# Substitutions in an antibody Fv modelled against GroES

An arginine near the N-terminus of the co-chaperonin GroES marked the site studied here, which also took in neighbouring loops and strands. All structures and changes in binding came from computation, not measurement.

Target sequence: MAIRFEPLHNMVLIQPQEKQDMSKGGIIIPDAAQEKSQEGLIVAVGPGRLDKDGKREVMSIKVGDKVLFPKFGGVELKSGGIEYIIMPESQIMAKIVG

Starting Fv: VH: EVQLQQSGAELVKPGASVKLSCKASGYTFKYYVFYWVKQRPGQGPEWIGEIYLNDGETKFNEKFKSKATLTVDKSSSTAYIQLSSLTSEDSAVYYCSSESWNLKNSQLENYWGQGTTLTVSS VL: DVVMTQTPKFLLVSAGDRVTITCKASQSVGSFLAWYQQKPGQSPKLLIYYASNRHTGVPDRFTGSGYGTDFTFTISAVQAEDLAVYFCQQGSPYPVTFGGGTKLEIK

A model of the two together, with the target as the first chain:
């Protein structure tokens, strides 16, 4: 794997989908939503936030999930000419199924 | 389907240089990384380094930094490794591998070439 | 460099047996751990990435687990075509390093 960012806690790492590929096989995204949200692929997932008892909270998002997320909701990262976004799992708006 | 086609076997003399190629075909987009790996008989693979097709960024195993030069030709989707000042210790099979996420189907694409045998002999 | 200690080095088993191979990293690699299969005379083939994700087309009998330093690869019911050398590979930090391999033979 060429991924160089390991998310900590409840963070997830997203590779955003290129604009021309958005929603071809699934959800229709209105033009207004395209200005505020993006589709992307989860390429790494943190181990979960530690609770007060020292146990890891379960992550709902898995590597390989396709998701809808807010365009300006995370921190942009770049490696090898590939752009990524890292954000808390709680900022993911939806899993895109089917 | 995606294929990585490596250049043919090489027989070279000590002290020479050689340039090996790895051509990717069948990809639908250009955002991927090429790995180079050395494998001697009966041994596990050794990572030489990697190069990104998109911008030519490289990372090297320090062991190979003075031995190997990595380049790409973006227009032909071809990666190259040049090995210099060859010795018998450089005799091995050299593999290229390529990796990227396919964002349309959410699958990791990972392919390996067939390998190139390099023999350094006096 | 991260040293990947892979055990066992050799297994001789019967078809249908459960196989377990372990890799221990000398420092944490998070989930950046892959498992490869290399059949005789062939290039490596990715089986498991990100510690536990099966690569496309890999049968369900191949599984991976672990986080940090301790990783396990399992074949739940070995088949004759599984004869190969198996390698773990960590992908972060640099340099990328491989385990020494496990040669699997079937009686």
């Amino acid at each position: 794997m060429a991924i160089r960012f390991e998310p900590l806690h409840n963070m997830v790492l997203i590779q955003p989908q290129e604009k021309q590929d958005m929603s071809k096989g699934g959800i229709i995204i209105p033009d207004a939503a395209q200005e505020k949200s993006q589709e992307g692929l989860i390429v790494a997932v943190g181990p979960g936030r530690l609770d007060k008892d020292g146990k890891r909270e379960v992550m709902s998002i898995k590597v390989g999930d396709k998701v809808l997320f807010p365009k300006f909701g995370g921190v942009e990262l770049k490696s090898g000419g590939i752009e990524y976004i890292i954000m808390p799992e709680s900022q993911i708006m939806a899993k895109i199924v089917g | 389907e995606v294929q990585l086609q490596q250049s043919g076997a090489e027989l070279v003399k000590p002290g020479a240089s050689v340039k090996l190629s790895c051509k990717a075909s069948g990809y639908t987009f250009k955002y991927y990384v090429f790995y180079w790996v050395k494998q001697r008989p009966g041994q596990g693979p050794e990572w030489i380094g990697e190069i990104y097709l998109n911008d030519g960024e490289t990372k090297f195993n320090e062991k190979f930094k003075s031995k190997a030069t990595l380049t790409v030709d973006k227009s032909s989707s071809t990666a190259y490794i040049q090995l210099s000042s060859l010795t018998s210790e450089d005799s091995a099979v050299y593999y290229c591998s390529s990796e990227s996420w396919n964002l349309k189907n959410s699958q990791l694409e990972n392919y390996w070439g067939q390998g190139t045998t390099l023999t350094v002999s006096s | 460099d991260v040293v990947m200690t892979q055990t066992p080095k050799f297994l001789l088993v019967s078809a249908g047996d459960r196989v377990t191979i372990t890799c221990k990293a000398s420092q944490s690699v998070g989930s950046f751990l892959a498992w490869y299969q290399q059949k005789p005379g062939q290039s490596p083939k990715l089986l498991i990435y990100y510690a536990s994700n099966r690569h496309t087309g890999v049968p369900d009998r191949f599984t991976g687990s672990g986080y940090g330093t301790d990783f396990t690869f399992t074949i739940s019911a070995v088949q004759a075509e599984d004869l190969a050398v198996y390698f773990c590979q960590q992908g972060s930090p640099y340099p990328v390093t491989f385990g020494g391999g496990t040669k699997l033979e079937i009686k």

Numbering is sequential along each chain. Antibody residues are labelled heavy or light, and unlabelled residues belong to the target.

Initially, R4 formed a salt bridge with heavy E50 and hydrogen bonds with light Y94 and the backbone of light G91. CDR-H2 lay against G80 and G81, and heavy W101 covered L41, V43, V63 and G64. A script chose the substitutions, and each mutant was made from the baseline, the best design up to that point.

## Heavy N54Y+W101R, light L33V+G91D

The heavy N54Y+W101R, light L33V+G91D mutant seemed, by prediction, to bind far less strongly than the baseline, and was discarded. It could not be placed reliably on the target. Arginine in CDR-H3 would bring charge to the hydrophobic patch that heavy W101 had covered, while heavy N54Y removed a side chain bonded to the G81 backbone. Neither was tested alone.

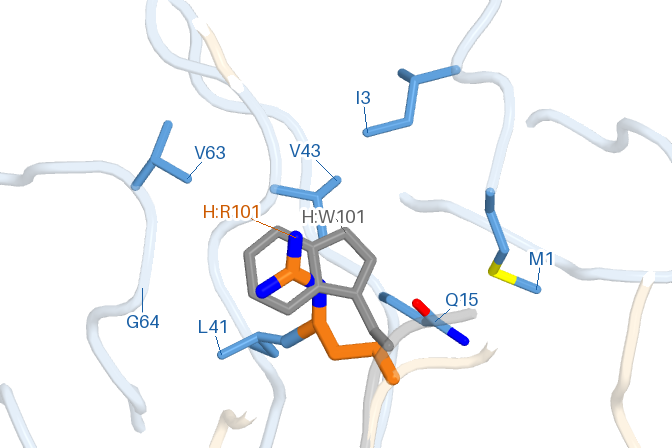
Heavy W101R near target L41, V43 and V63, with the old side chain gray, the new one orange and target residues blue. Only one of the repeated predictions is pictured each time, with dashes for its possible hydrogen bonds; the discussion ignores those that don't recur across predictions.

## Heavy Y52F+K104E+S106A, light G91N

Predicted affinity for heavy Y52F+K104E+S106A with light G91N went up, and this became the baseline. In CDR-L3, light N91 kept the backbone bond to R4 while also packing against M1 and bonding to its backbone. Heavy F52 gave up a hydrogen bond to A2 but lay against A2 and G80. In CDR-H3, heavy E104 bonded to K66 through its backbone, and heavy A106 rested on K66. The gain could not be assigned to one substitution.

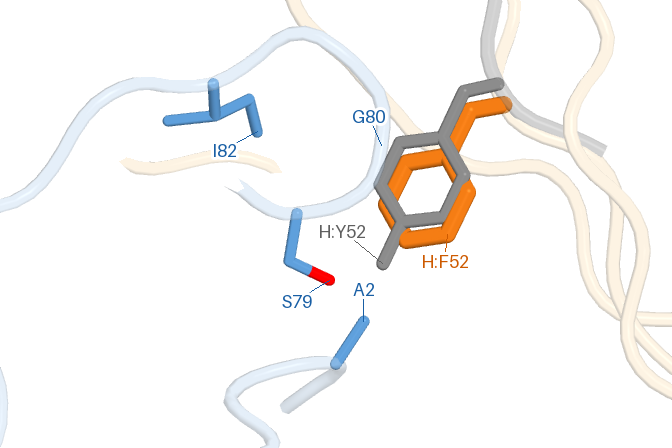
Heavy Y52F with target A2, G80 and I82.

## Heavy Y31F+A106I

Heavy Y31F+A106I was built from the new baseline, was the weaker predicted binder, and was dropped. Heavy F31 in CDR-H1 met I82 as tyrosine had. Heavy I106 reached beyond K66 to L41 and G64. These contacts did not explain the decline.

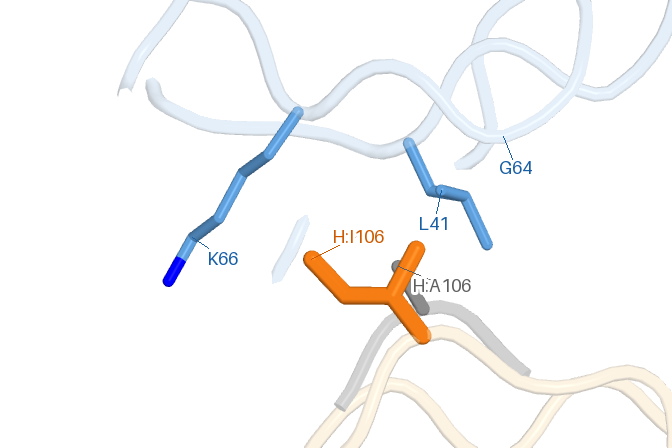
Heavy A106I with target L41, G64 and K66.

## Light Y50E+N53Y

Light Y50E+N53Y appeared to bind more strongly than the baseline in the model, and was retained. In CDR-L2, light E50 lost the tyrosine's contacts with A44 and V45, stayed on V63 and reached M1. Light Y53 packed against V63 and bonded to its backbone, where asparagine had by then only grazed it. Light F32 picked up A44. Moving the aromatic ring along the loop may have covered V63 better.

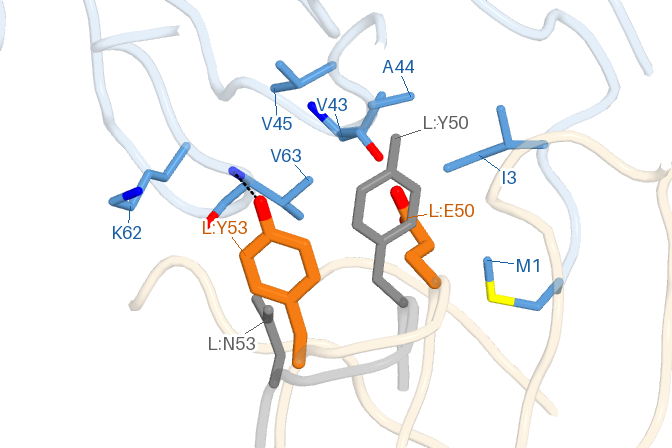
Light Y50E+N53Y with target M1, A44, V45 and V63.

## Light G30R+F32Y

Predicted affinity for light G30R+F32Y fell sharply, and the pair was rejected. In CDR-L1, light R30 gained a salt bridge with E6 and a bond to the P7 backbone, but light Y32 lost the phenylalanine's contacts with F5 and A44. Heavy V33, Y35 and F52 all let go of A2, and heavy K59 came close to the like-charged R4. Disturbance of the N-terminal segment probably outweighed the new ion pair.

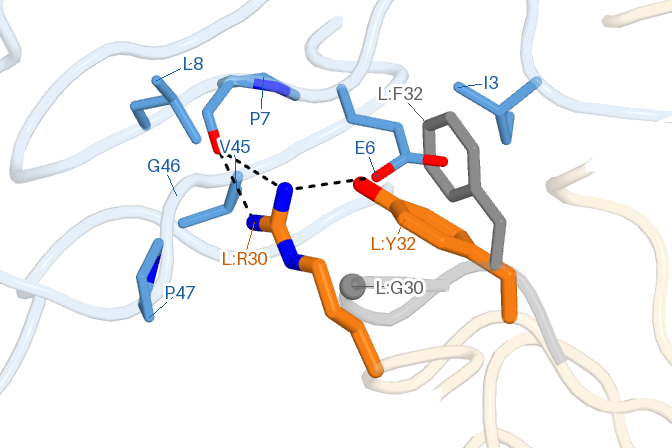
Light G30R+F32Y with target I3, E6 and P7.

## Heavy Y31D+F52Y+L53P+W101F

Derived from the same baseline, heavy Y31D+F52Y+L53P+W101F was computed to be the weaker binder and was set aside. Heavy D31 still touched I82, heavy Y52 regained its bond to A2, and heavy P53 made no lasting contact. Heavy F101 kept the hydrophobic patch and added I3. However, heavy Y35 lost its bonds to the M1 and A2 backbone, and light E50 left V63, which may account for the decline.

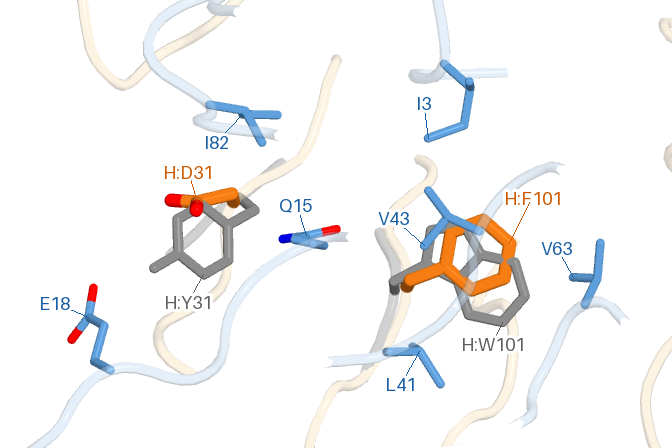
Heavy Y31D+W101F with target I82, L41, V43 and V63.

## Heavy E99D, light Y53N

Heavy E99D with light Y53N seemed to bind far less strongly than the baseline in the model, and was not kept. In CDR-H3, the shorter heavy D99 bonded to the backbone of M1 but no longer to that of A2. Light N53 lost the bond to V63. Light E50 left M1, although heavy L108 and light Y49 now touched it. Both positions may need a longer reach.

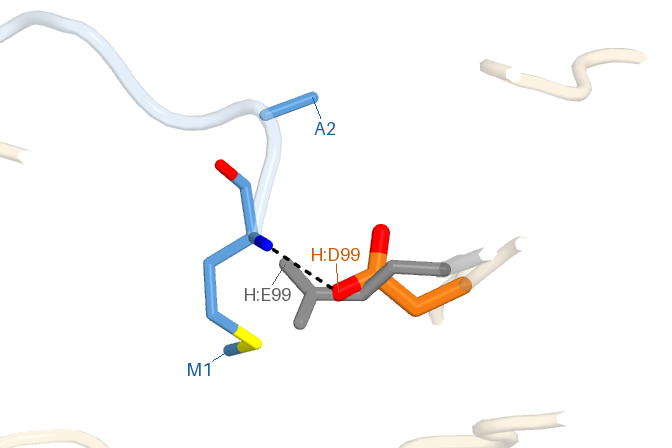
Heavy E99D with target M1 and A2.

## Light S31Y+S92N

Predicted affinity for light S31Y+S92N rose, and the mutant became the baseline. Both serines had only brushed the target. Light Y31 in CDR-L1 now packed against P47, a favourable pairing of aromatic and proline rings. Light N92 in CDR-L3 bonded to E6, while light Y67 in the framework lost its own bond to that residue.

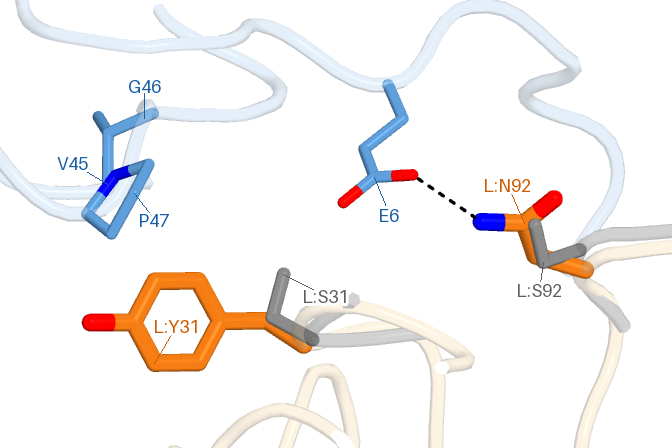
Light S31Y+S92N with target E6 and P47.

## Heavy A106F, light V96Y

Heavy A106F with light V96Y, built on this baseline, was a much weaker predicted binder and was discarded. No dependable complex emerged. Heavy A106 had rested on K66 and light V96 in CDR-L3 had skirted R4, so either large ring may have caused crowding.

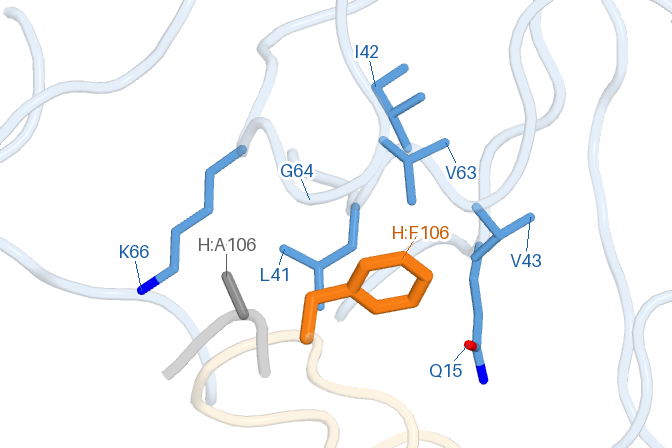
Heavy A106F near target L41, G64 and K66.

## Heavy Y31N+L53Y+E104K+N105S

Heavy Y31N+L53Y+E104K+N105S appeared, by prediction, to bind more strongly than the baseline, and replaced it. Heavy N31 kept I82, and heavy K104 kept the backbone bond to K66 despite the charge reversal. Heavy positions 53 and 105 had no stable contact before or after. Nearby, heavy N54 regained its bond to G81 and packed against it, suggesting an indirect effect on CDR-H2.

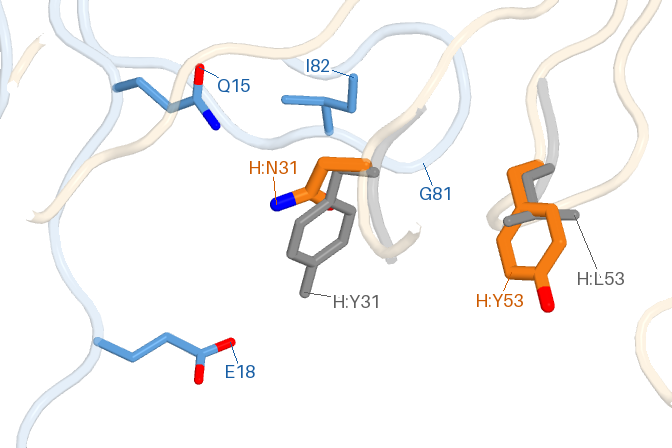
Heavy Y31N+L53Y with target E18, G81 and I82.

## Heavy F52L+E99D, light G30A+E50G

Predicted affinity for heavy F52L+E99D with light G30A+E50G dropped steeply, and the baseline stood. The complex could not be modelled with confidence. Heavy F52, heavy E99 and light E50 had all touched M1 or A2, so shrinking them together may have left the N-terminus unsupported. Light G30 had been marginal to E6.

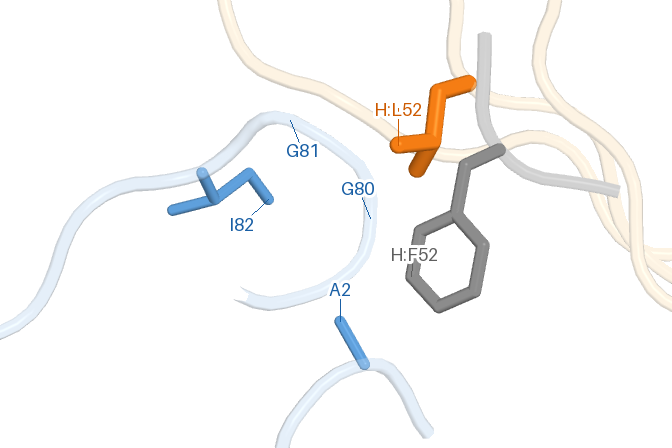
Heavy F52L near target A2 and G80.

## Heavy E57Q+S100G

Made from that baseline, heavy E57Q+S100G was predicted to be neither stronger nor weaker, and was not adopted. Heavy Q57 in CDR-H2 preserved the bond to the G80 backbone, which apparently needed no charge. Heavy position 100 had no persistent contact in either form.

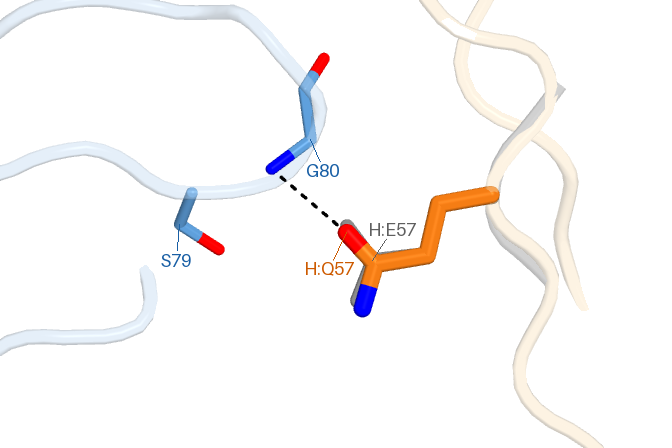
Heavy E57Q with target S79 and G80.

## Heavy D55N, light N92Y

Heavy D55N with light N92Y seemed to bind less strongly than the baseline in the model, and was rejected. Heavy N55 in CDR-H2 lost the aspartate's hold on G80 and G81, and heavy N54 lost its G81 bond too. Light Y92 traded the E6 hydrogen bond for packing along R4, F5 and E6, while heavy V33 left A2 and heavy Y35 lost its M1 bond. The added packing apparently did not compensate.

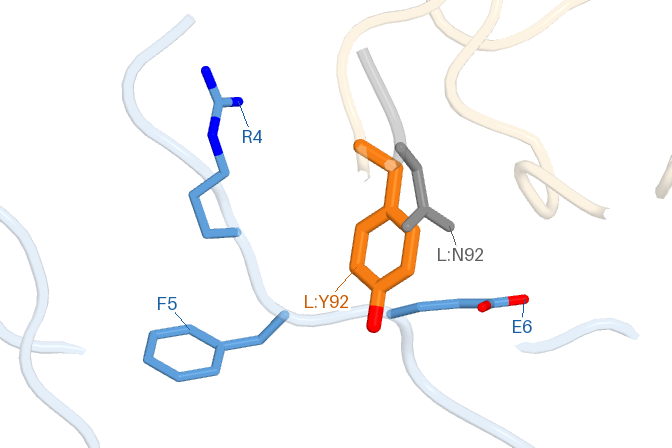
Light N92Y with target R4, F5 and E6.

## Heavy N54L+D55E+L108I, light Y53S

Predicted affinity for heavy N54L+D55E+L108I with light Y53S went down, and the mutant was dropped. Heavy E55 gained a salt bridge with K78, but neither it nor heavy L54 bonded to the G81 backbone. Light S53 scarcely reached V63, and heavy I108, like leucine, only grazed M1. The lost backbone bonds and V63 packing were plausible causes.

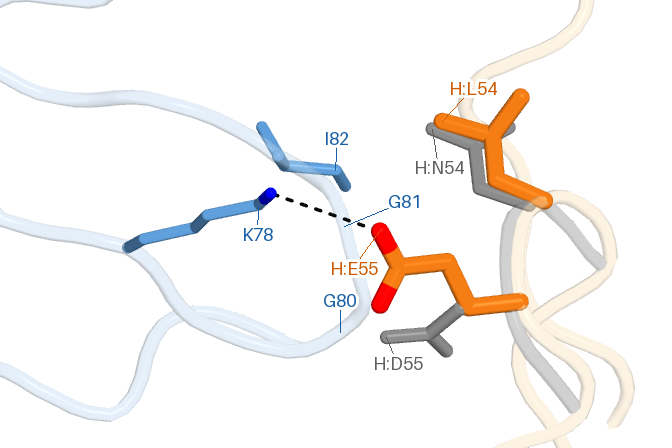
Heavy N54L+D55E with target K78, G80 and G81.

## Heavy E99D+W101F, light E50Y+Y53N

Heavy E99D+W101F with light E50Y+Y53N, made from the unchanged baseline, was by far the weaker predicted binder and was discarded. It had no reliable placement. The replaced residues had contacted M1 and the L41, V43 and V63 patch, so both regions may have been compromised at once.

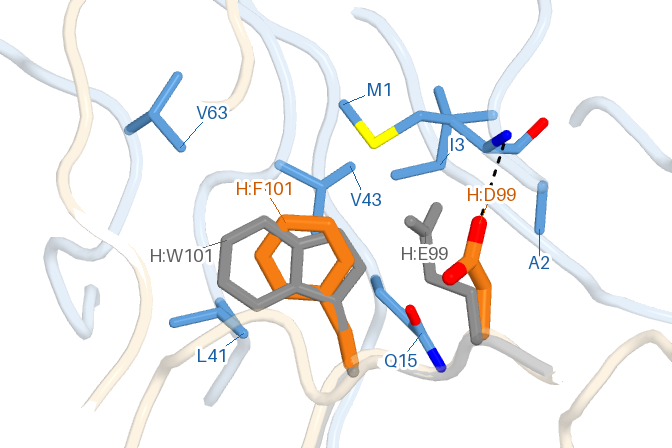
Heavy E99D+W101F near target M1, L41, V43 and V63.

## Heavy K104Y+L108S

Heavy K104Y+L108S appeared to bind far less strongly than the baseline in the model, and was not kept. Heavy Y104 retained the backbone bond to K66 and reached K24, while heavy S108 packed against M1. Elsewhere, heavy L103 gained a backbone bond to Q17, but heavy Y35 lost its M1 bond and heavy N54 left G81. A rearranged CDR-H3 may have shifted the interface, though the contacts only partly explained so large a loss.

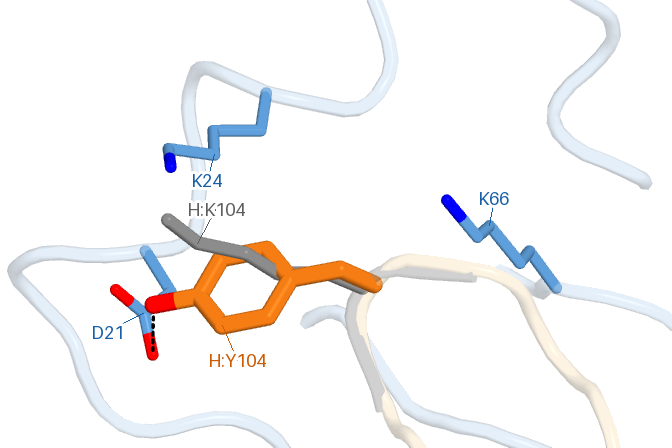
Heavy K104Y with target D21, K24 and K66.

## Final design

The best design carried heavy Y31N+Y52F+L53Y+N105S+S106A and light S31Y+Y50E+N53Y+G91N+S92N. It was predicted to bind far more strongly than the starting Fv, with a confidently modelled interface.

Final Fv: VH: EVQLQQSGAELVKPGASVKLSCKASGYTFKNYVFYWVKQRPGQGPEWIGEIFYNDGETKFNEKFKSKATLTVDKSSSTAYIQLSSLTSEDSAVYYCSSESWNLKSAQLENYWGQGTTLTVSS VL: DVVMTQTPKFLLVSAGDRVTITCKASQSVGYFLAWYQQKPGQSPKLLIYEASYRHTGVPDRFTGSGYGTDFTFTISAVQAEDLAVYFCQQNNPYPVTFGGGTKLEIK

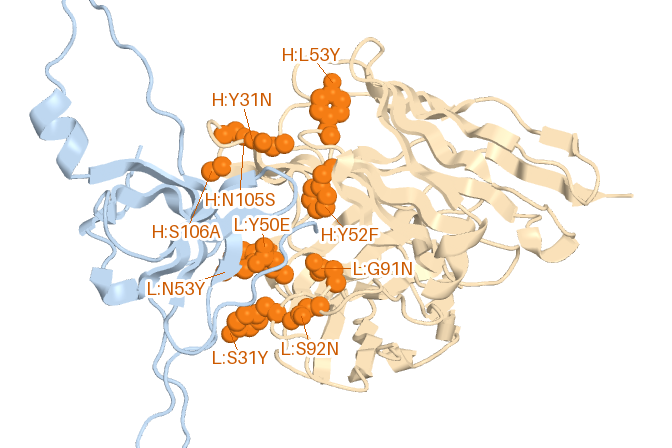
The whole final complex, with the target pale blue, the binder pale orange and side chains that differ from the start as orange spheres.

## What the predictions favoured

Because substitutions were always combined, these preferences remain inferences. The predictions favoured polar side chains that reached the exposed backbone: heavy Y35, heavy E99 and light N91 at the N-terminus, and heavy N54 and D55 at G81. Heavy position 57 accepted glutamate or glutamine at G80. Light Y94 and N92 supplied hydrogen bonds to R4 and E6.

Aromatic rings suited the nonpolar surfaces: heavy W101, beside heavy L103, on the patch around L41, light Y53 on V63, light Y31 on P47, light F32 on F5 and A44, and heavy F52 on A2 and G80. Beside K66, alanine was favoured at heavy position 106, while heavy position 104 tolerated either charge.

The predictions argued against shortening heavy E99, shrinking light Y53, replacing heavy W101, N54 or D55, and adding bulk at heavy position 106, since every such mutant ranked lower. New salt bridges did not rescue mutants that lost their hold on the N-terminus or the G80–G81 loop.